The starting design is an antibody Fv set against bovine StAR-related lipid transfer protein 5 (STARD5). Its heavy chain (HC) lies along the target's N-terminal helix, while its light chain (LC) holds the N-terminus and a neighbouring loop. All structures and binding effects described here are computed, not measured.

Target sequence: MDLATAAQVSEAVAEKMLQYRRDKSGWKICREGNGVSVSWRPSVEFPGNLYKGEGIVNGTPEQVWDCVKPLAGTLRAQWDENVNSFEIIESLTDTLLFSRTTTPSAVMKLISPRDFVDLILVRTYEDGTISSNAANVEHPSCPPNPAYVRGFNHPCGCFCEPLPGEPNKTSLVTFFQTDLSGYLPQSVVDSFFPRSMAGFYANLEKAVKKFFG

Starting design: VH: QVQLQESGPGLVRPSQTLSLTCTVSGYSISSGYSWSWVRQPPGRGLEWIGYIYYSGSTTYNPSLKSRVTMLRDTSKNQFSLRLSSVTAADTAVYYCARLEVTFRGTVYFDYWGQGSLVTVSS VL: DIQMTQSPSSLSASVGDRVTITCRASQDISSYLNWYQQKPGKAPKLLIYRASSLQSGVPSRFSGSGSGTDFTFTISSLQPEDIATYYCQQTYSTPYTFGQGTKVEIK

Predicted starting complex, target first:
Amino acid sequence: MDLATAAQVSEAVAEKMLQYRRDKSGWKICREGNGVSVSWRPSVEFPGNLYKGEGIVNGTPEQVWDCVKPLAGTLRAQWDENVNSFEIIESLTDTLLFSRTTTPSAVMKLISPRDFVDLILVRTYEDGTISSNAANVEHPSCPPNPAYVRGFNHPCGCFCEPLPGEPNKTSLVTFFQTDLSGYLPQSVVDSFFPRSMAGFYANLEKAVKKFFG
Amino acid sequence: QVQLQESGPGLVRPSQTLSLTCTVSGYSISSGYSWSWVRQPPGRGLEWIGYIYYSGSTTYNPSLKSRVTMLRDTSKNQFSLRLSSVTAADTAVYYCARLEVTFRGTVYFDYWGQGSLVTVSS
Amino acid sequence: DIQMTQSPSSLSASVGDRVTITCRASQDISSYLNWYQQKPGKAPKLLIYRASSLQSGVPSRFSGSGSGTDFTFTISSLQPEDIATYYCQQTYSTPYTFGQGTKVEIK
């Protein structure tokens, strides 16, 4: 996929992410505690759920971004228990790239390892917010691999937002709507994502302290 | 309902510039999508010429890039094609079309004009 | 540029016959391929996108399959209104190139 095509696809993904960020209606809280909430609503993109995580992380926006960014030099795979590897397949620009992410097995091997091939766009905003915007694409360098179940990310990512007057805290809003594919019970899928998202925030807090504290 | 309609001369002499305009109704060309030209020589296949993205950037087929200019007039909701130094090989039906690019990586032309035959002949 | 080669260039079949058209790309394009139908004097109409997805309002007798370099378009039971020229188009990278077309006729 050339730069011209990828730029248009990624802009469409980013616009969906903004719509999710701005829409305050229809969310149901499914997990809440320690300054973090996880909410869900039915996805319009596939027969599954769109999840929203909201939390304040103790760290500057730059520190938090370095831990979560889907870019070269990220710390993400060093601390995120749901990311086994993050590989940049092709960079079109410094902020527009193709990636392959692998996950470990989960839920006592009930969820076998997945891989995801995504187009990723990073945007910056005038208020200092940085967003990541990702969605599934196909890439000839990443055909299906029998060692993994190929998963499918519908528009997903995060908004890493400064808090006015609080330079050492960051608002992080995350969105996930992931088709894990394969033959998994829906009840397993529905319990896995809220728990994983809450764990992500807890592990991110620890990672920011470890790397910058 | 989105409609596209081509207008311009049906006859152009060799070495001159072919100019066509597409008038769009039912959607603002600066609000979304890419706005494209596709041509079809008589009895032959389709060739993509290029598009203008809704933000104003252009992408052209490399085989035509040295001779092609596309512009838009957002106040009239129109986009145009200029093809310079034409020859008989440029005789074709010229279509304007809206190019949709989705977040799923799907790319296709969803609305087409009726087509305008341009003959290059002395 | 990615070259798209269709086969056959034309065919004749009877109403009710299964019709198969193939398209080959000069490089791996994953599933980024469309199929269009064009009736005489008309603009092309999208039938199939992303190799196998049926466009809304298109009859289910039309289908597509394939990925990588080899793609197939099928009409399961040819109808009189299916007389047209069919084009594949890759949309992996610009320029978005079309196959040369396949003319389908009723014998």
């Amino acid at each position: 996929m050339d730069l011209a095509t990828a730029a248009q696809v990624s802009e469409a993904v980013a616009e969906k992410m903004l719509q999710y960020r701005r829409d305050k209606s229809g969310w149901k809280i499914c997990r809440e505690g320690n300054g973090v909430s996880v909410s869900w609503r039915p996805s319009v993109e596939f027969p599954g759920n769109l999840y929203k995580g909201e939390g304040i992380v103790n760290g500057t926006p730059e520190q938090v971004w370095d831990c979560v960014k889907p870019l070269a030099g990220t710390l993400r795979a060093q601390w995120d228990e749901n990311v086994n590897s993050f590989e940049i397949i092709e960079s079109l620009t410094d902020t527009l790239l193709f990636s392959r992410t692998t996950t470990p097995s989960a839920v006592m091997k009930l969820i076998s390892p997945r891989d995801f091939v995504d187009l990723i766009l990073v945007r910056t905003y005038e208020d200092g917010t940085i967003s990541s915007n990702a969605a599934n694409v196909e890439h000839p360098s990443c055909p299906p691999n029998p060692a993994y179940v190929r998963g499918f990310n519908h528009p997903c990512g995060c908004f890493c937002e400064p808090l006015p007057g609080e330079p050492n805290k960051t608002s992080l809003v995350t969105f996930f709507q992931t088709d894990l594919s394969g033959y998994l019970p829906q009840s397993v899928v529905d319990s896995f994502f809220p728990r994983s998202m809450a764990g992500f925030y807890a592990n991110l807090e620890k990672a920011v302290k470890k790397f910058f504290g | 309902q989105v409609q596209l309609q081509e207008s311009g001369p049906g006859l152009v002499r060799p070495s001159q510039t072919l100019s066509l305009t597409c008038t769009v109704s039912g959607y603002s060309i600066s609000s979304g999508y890419s706005w494209s030209w596709v041509r079809q020589p008589p009895g032959r296949g389709l060739e993509w010429i290029g598009y203008i993205y809704y933000s104003g950037s252009t992408t052209y087929n490399p085989s035509l890039k040295s001779r092609v200019t596309m512009l838009r007039d957002t106040s009239k909701n129109q986009f145009s094609l200029r093809l310079s130094s034409v020859t008989a090989a440029d005789t074709a039906v010229y279509y304007c079309a809206r190019l949709e690019v989705t977040f799923r990586g799907t790319v296709y032309f969803d609305y087409w004009g009726q087509g305008s035959l341009v003959t290059v002949s002395s | 540029d990615i070259q798209m080669t269709q086969s056959p260039s034309s065919l004749s079949a009877s109403v009710g016959d299964r019709v198969t058209i193939t398209c080959r790309a000069s490089q791996d394009i994953s599933s980024y391929l469309n199929w269009y139908q064009q009736k005489p004097g008309k603009a092309p109409k999208l039938l199939i996108y992303r190799a196998s997805s049926l466009q809304s309002g298109v009859p289910s007798r039309f289908s597509g399959s394939g990925s990588g370099t080899d793609f197939t378009f099928t009409i399961s039971s040819l109808q009189p209104e299916d007389i047209a020229t069919y084009y594949c188009q890759q949309t992996y990278s610009t320029p978005y190139t079309f196959g040369q077309g396949t003319k389908v006729e009723i014998k």

Numbering is sequential along each chain, with no antibody scheme applied. HC Ser34 and Tyr51 hydrogen-bond to target Gln8, HC Phe103 rests farther along the helix, and HC Arg104 forms a salt bridge with target Glu45. LC CDR3 meets target Met1, Asp2 and Thr5, and LC CDR1 gathers around target Glu138. Each variant is made from the baseline, the best design so far, and compared with it.

## Variant 1

What happens with HC F103L and LC T91S/Y96W, all in the CDR3 loops?

Prediction: Binding is predicted to weaken greatly, so the baseline stays. HC Leu103 keeps the phenylalanine's contacts with target Ala12, Val13, Lys16 and Pro155 but misses Glu45. LC Ser91, like the threonine, only grazes target Thr5. LC Trp96 retains the hydrogen bond to Thr5 and also presses against it. The Fv shifts, and HC Tyr51 loses its bond to target Gln8. The bulkier tryptophan may be responsible, though it is not tested alone.

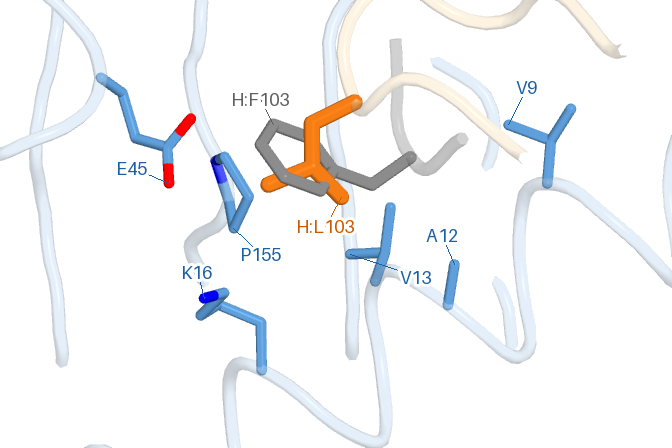
HC F103L, with the old side chain gray, the new one orange, and target residues including Ala12, Val13 and Lys16 blue. Only one of the repeated predictions is pictured each time, with dashes for its possible hydrogen bonds; only those that persist from model to model count as bonds in the text.

## Variant 2

How does HC V101I, in CDR3, fare alongside LC T91S?

Prediction: This variant probably binds worse in the model and is set aside. HC Ile101 adds a carbon but touches the same target residues as valine, Gln8 and Val9. LC position 91 still just brushes target Thr5. These contacts offer no clear explanation.

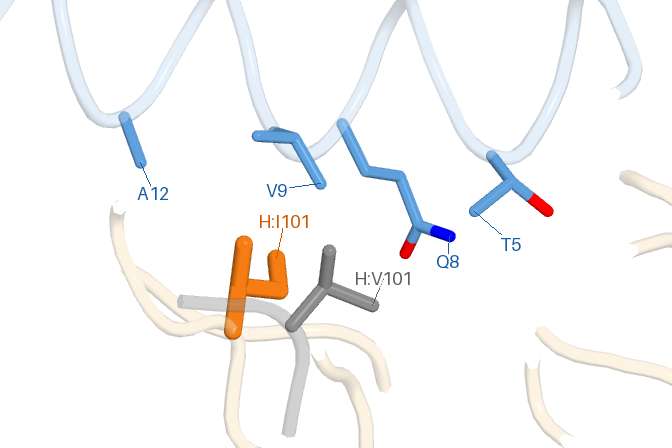
HC V101I beside target Thr5, Gln8, Val9 and Ala12.

## Variant 3

What if LC T91S is paired with another CDR3 mutation, HC V107I?

Prediction: The pair is predicted to weaken binding and is dropped. HC Val107 hardly reaches target Thr5, whereas isoleucine lies against both Thr5 and Val9. LC Ser91 remains marginal. The extra bulk may crowd the helix, a reminder that more contact need not mean a better fit.

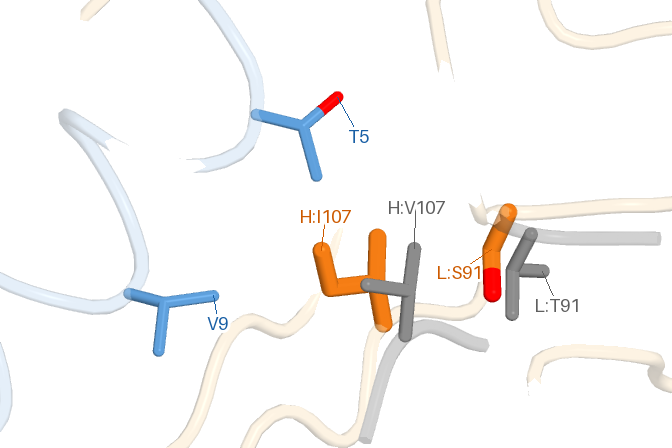
HC V107I and LC T91S with target Thr5 and Val9.

## Variant 4

What follows from HC F103L/T106V, in CDR3, with LC T91S?

Prediction: Predicted binding is about the same, and the baseline stands. HC Leu103 again keeps the helix contacts while giving up target Glu45. Neither residue at HC 106 steadily touches the target, and LC Ser91 scarcely does. Since HC F103L and LC T91S are tolerated here, suspicion for variant 1 falls more heavily on LC Y96W.

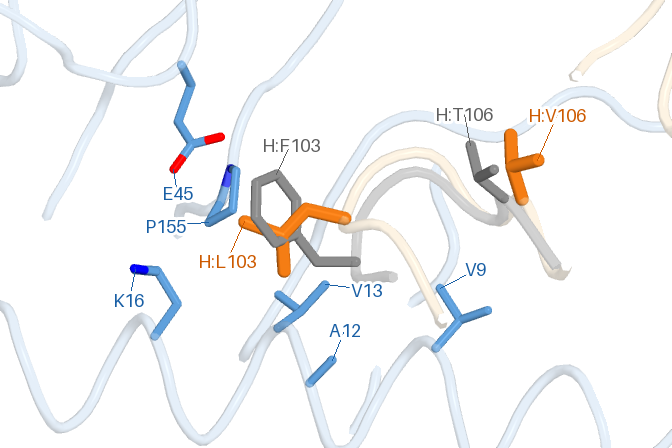
HC F103L/T106V with target Ala12, Val13, Lys16, Glu45 and Pro155.

## Variant 5

How do the adjacent CDR3 mutations HC F103L/R104F behave with LC T91S?

Prediction: The variant is predicted to bind better, and all three mutations enter the baseline. Replacing HC Arg104 removes its salt bridge to target Glu45 and its hydrogen bond to that residue's backbone. Phenylalanine instead lightly touches target Asn136 and Val137. The other two mutations behave as in variant 4, which points toward HC 104, although such faint contacts do not explain the gain. An exposed salt bridge can be worth little because water competes for both charges.

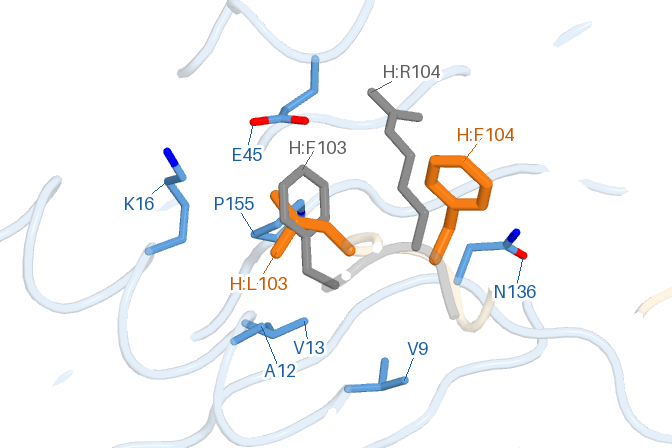
HC F103L/R104F with target Val13, Lys16, Glu45, Asn136 and Pro155.

## Variant 6

What does HC F104Y/G105A do in the same loop?

Prediction: It leaves predicted binding essentially unchanged and is not kept. Where phenylalanine made only glancing contact, HC Tyr104 settles against target Ala135, Phe152, His154 and Pro155 and hydrogen-bonds to His154. HC Ala105 rests on target Val9, which glycine only skimmed. Losing glycine's backbone freedom might offset the new contacts.

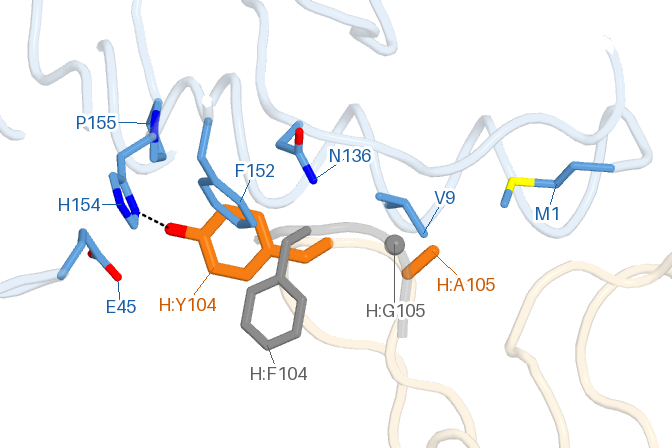
HC F104Y/G105A near target Val9, Phe152, His154 and Pro155.

## Variant 7

What comes of combining HC T102K/F104Y with LC Y92W, across both CDR3 loops?

Prediction: Together they are predicted to strengthen binding, and they join the baseline. HC Tyr104 makes the contacts seen in variant 6 and adds target Asn136. HC Lys102, like threonine, barely reaches target Val9. LC Trp92 keeps target Met1 and Pro140, and its larger ring extends to Phe98 and His139.

Elsewhere, HC Ser34 and Tyr51 release target Gln8. HC Tyr51 now bonds to target Asp2 and, with HC Tyr53, leans on target Ala4. Either aromatic mutation could contribute to the gain.

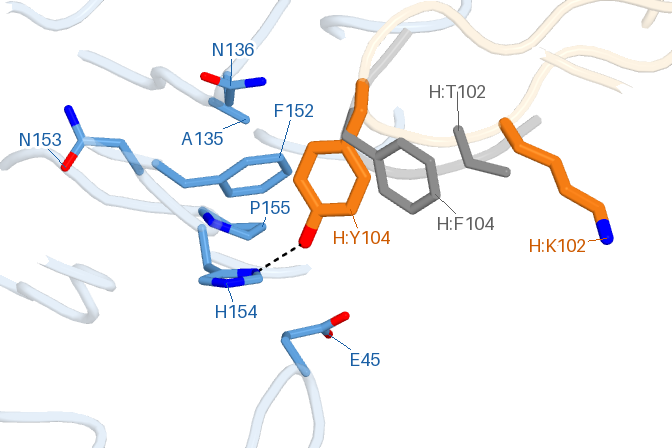
HC T102K/F104Y with target Ala135, Asn136, Phe152, His154 and Pro155.

## Variant 8

How does HC S55R with LC Q55E/W92Y compare, changing both CDR2 loops and reverting a CDR3 position?

Prediction: Modelled binding hardly moves, so the baseline holds. HC Arg55 makes a salt bridge to target Glu11 where serine had no steady contact, but it also approaches target Arg123, whose positive charge may cancel the benefit. LC 55 stays off the target. LC Tyr92 gives up target Phe98 and His139, while the HC bonds to target Gln8 return in place of the HC contacts with Asp2 and Ala4.

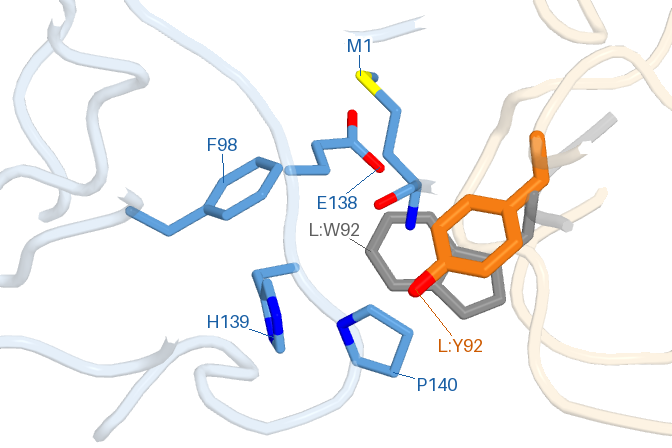
LC W92Y beside target Met1, Phe98, His139 and Pro140.

## Variant 9

What about HC S55R/L103Y with LC W92Y?

Prediction: This combination is predicted to bind about as well as the baseline and is not adopted. HC Tyr103 keeps leucine's helix contacts, adds target Pro155 and hydrogen-bonds to target Glu45. HC Arg55 pairs with target Glu11 and Glu15, still near Arg123. LC Tyr92 again covers less surface than tryptophan, and the bonds to target Gln8 reappear. HC 103 seems to accept several large, mostly nonpolar side chains.

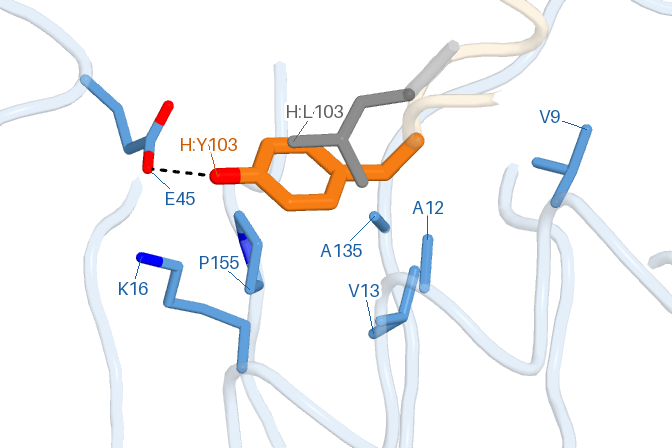
HC L103Y with target Ala12, Val13, Lys16, Glu45 and Pro155.

## Variant 10

What is the effect of HC Y54H/S55R/E100Q/K102T, spanning CDR2 and CDR3, with LC W92Y?

Prediction: Stronger binding is predicted, and all five are carried forward. HC His54 loses the tyrosine's hydrogen bond to target Glu11, but HC Arg55 forms a salt bridge there and HC Tyr53 gains a hydrogen bond to it. HC Thr102 brushes target Val9 and Ala12. LC Tyr92 keeps target Met1 and Pro140, and the HC again trades target Asp2 and Ala4 for Gln8.

HC S55R and LC W92Y brought no net gain in variants 8 and 9, so the other mutations may matter. HC 100 has no steady target contact either way, but removing its negative charge might suit a site with several acidic residues.

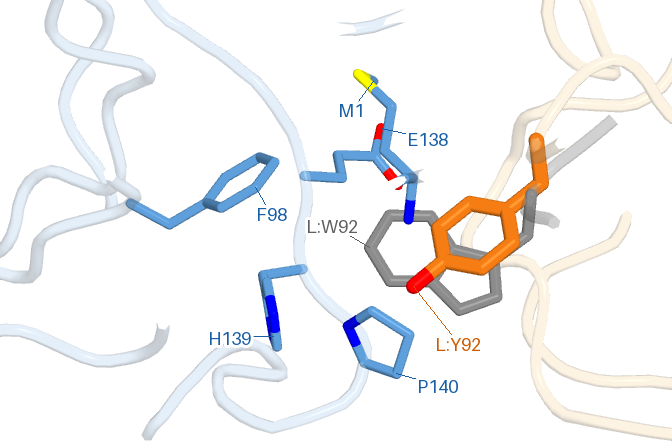
LC W92Y with target Met1, Phe98, Glu138, His139 and Pro140.

## Variant 11

How does the design respond to HC Y51T in CDR2 and LC S31Q in CDR1?

Prediction: It is predicted to bind worse, and neither mutation is kept. The short HC Thr51 lacks the tyrosine's bond to target Gln8. HC Ser34 also loses Gln8, and HC Tyr53 lets go of target Glu11. LC Ser31 held target Glu138 through both backbone and side chain, whereas the longer glutamine only grazes it. Two polar networks suffer at once, and either could account for the loss.

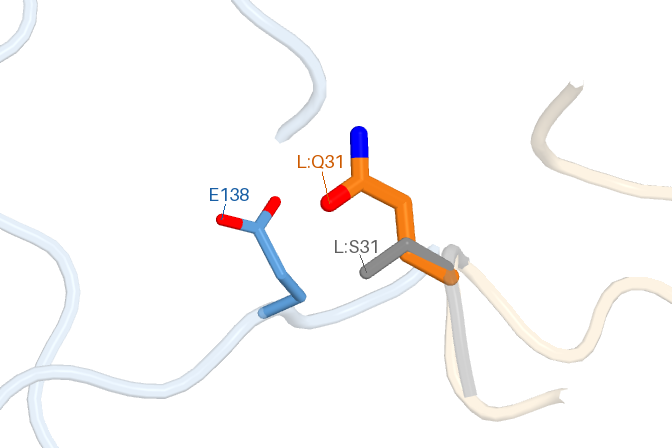
LC S31Q beside target Glu138.

## Variant 12

Where does HC Q100E with LC Q55E/Y92W lead?

Prediction: These mutations are predicted to weaken binding, leaving the baseline in place. Neither HC 100 nor LC 55 engages the target before or after. LC Trp92 gains target His139 but loses the hydrogen bond to the Met1 backbone. LC Tyr32 also slips off target Met1, and LC Ser93 loses its bond to target Asp2. Tryptophan was part of a gain in variant 7, so any cost depends on context. The added negative charge is another plausible cause.

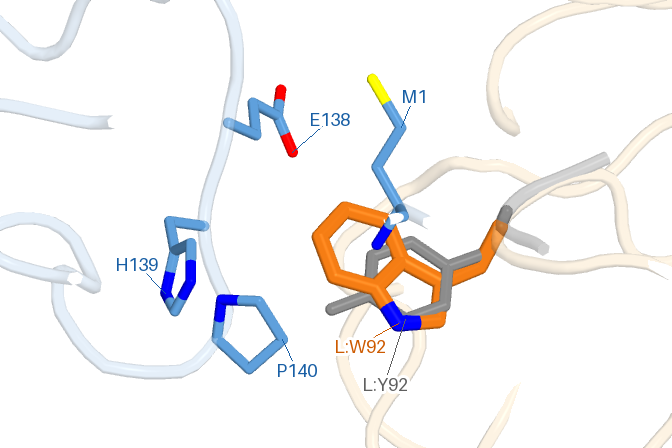
LC Y92W near target Met1, Glu138, His139 and Pro140.

## Variant 13

What results from HC H54Y/Q100T with LC Q55E?

Prediction: No appreciable change in binding is predicted, and the baseline remains. None of these positions has a lasting target contact with either residue, and HC Tyr54 does not recover its earlier bond to target Glu11. Threonine appears to serve like glutamine at HC 100, consistent with a preference for a neutral residue. LC Q55E alone now looks unlikely to explain variant 12.

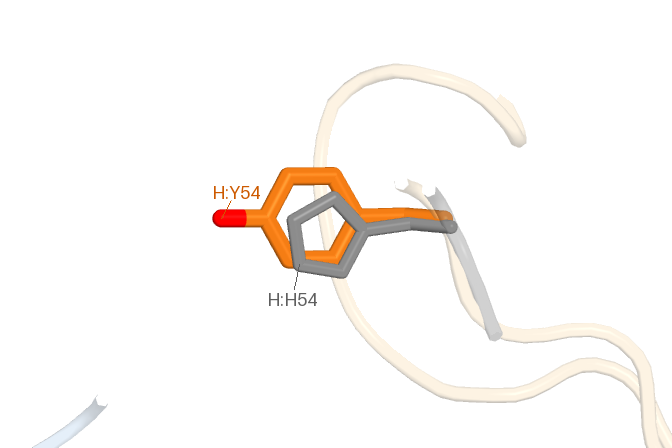
HC H54Y, with no target residue close enough to be drawn.

## Variant 14

How does HC H54Y fare with LC Q55E/S91T?

Prediction: The variant is expected to bind much like the baseline and is not retained. Both CDR2 positions stay clear of the target, and LC Thr91 skims target Thr5 as serine did. HC Tyr51 gains some packing against target Gln8, without evident benefit. Serine and threonine seem interchangeable at LC 91 here.

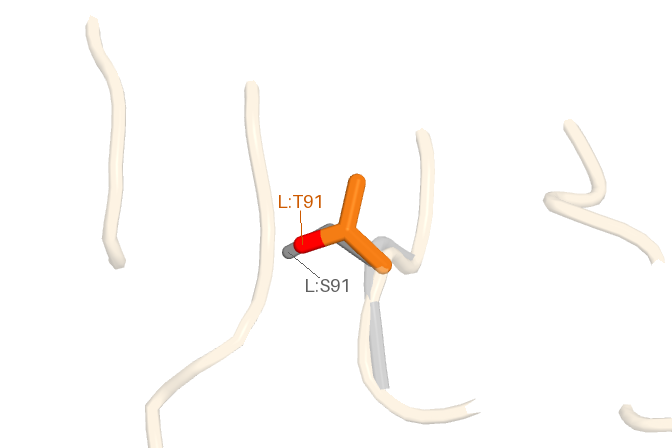
LC S91T, with no target residue near enough to be shown.

## What this target wants

The best design is variant 10, which is predicted to bind far better than the start. It carries HC Y54H/S55R/E100Q/F103L/R104Y and LC T91S.

Final design: VH: QVQLQESGPGLVRPSQTLSLTCTVSGYSISSGYSWSWVRQPPGRGLEWIGYIYHRGSTTYNPSLKSRVTMLRDTSKNQFSLRLSSVTAADTAVYYCARLQVTLYGTVYFDYWGQGSLVTVSS VL: DIQMTQSPSSLSASVGDRVTITCRASQDISSYLNWYQQKPGKAPKLLIYRASSLQSGVPSRFSGSGSGTDFTFTISSLQPEDIATYYCQQSYSTPYTFGQGTKVEIK

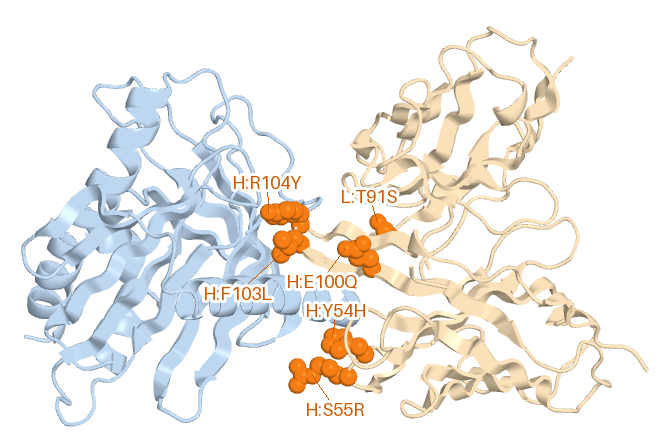
The final complex, with the target pale blue, the binder pale orange and side chains that differ from the start as orange spheres.

The predictions favor a large, mostly nonpolar side chain at HC 103 against target Ala12, Val13 and Lys16, where leucine suffices. Beside it they favor an aromatic ring over arginine at HC 104, with tyrosine reaching target Phe152, His154 and Pro155. Polar anchors surround this core: the hydroxyls of HC Ser34 and Tyr51 for target Gln8, and HC Tyr53 and Arg55 for target Glu11, though the arginine has no demonstrated benefit of its own. On the other side, LC Ser31 and Tyr32 hold target Glu138, while LC Tyr92, Ser93, Thr94 and Tyr96 bond to target Met1, Asp2 and Thr5.

The predictions lean toward a neutral residue at HC 100. They disfavor extra bulk near target Thr5 and Val9, at LC 96, HC 107 and probably HC 101, and they disfavor removing HC Tyr51 and LC Ser31 together. Because every variant combines mutations, each preference at a single position remains an inference.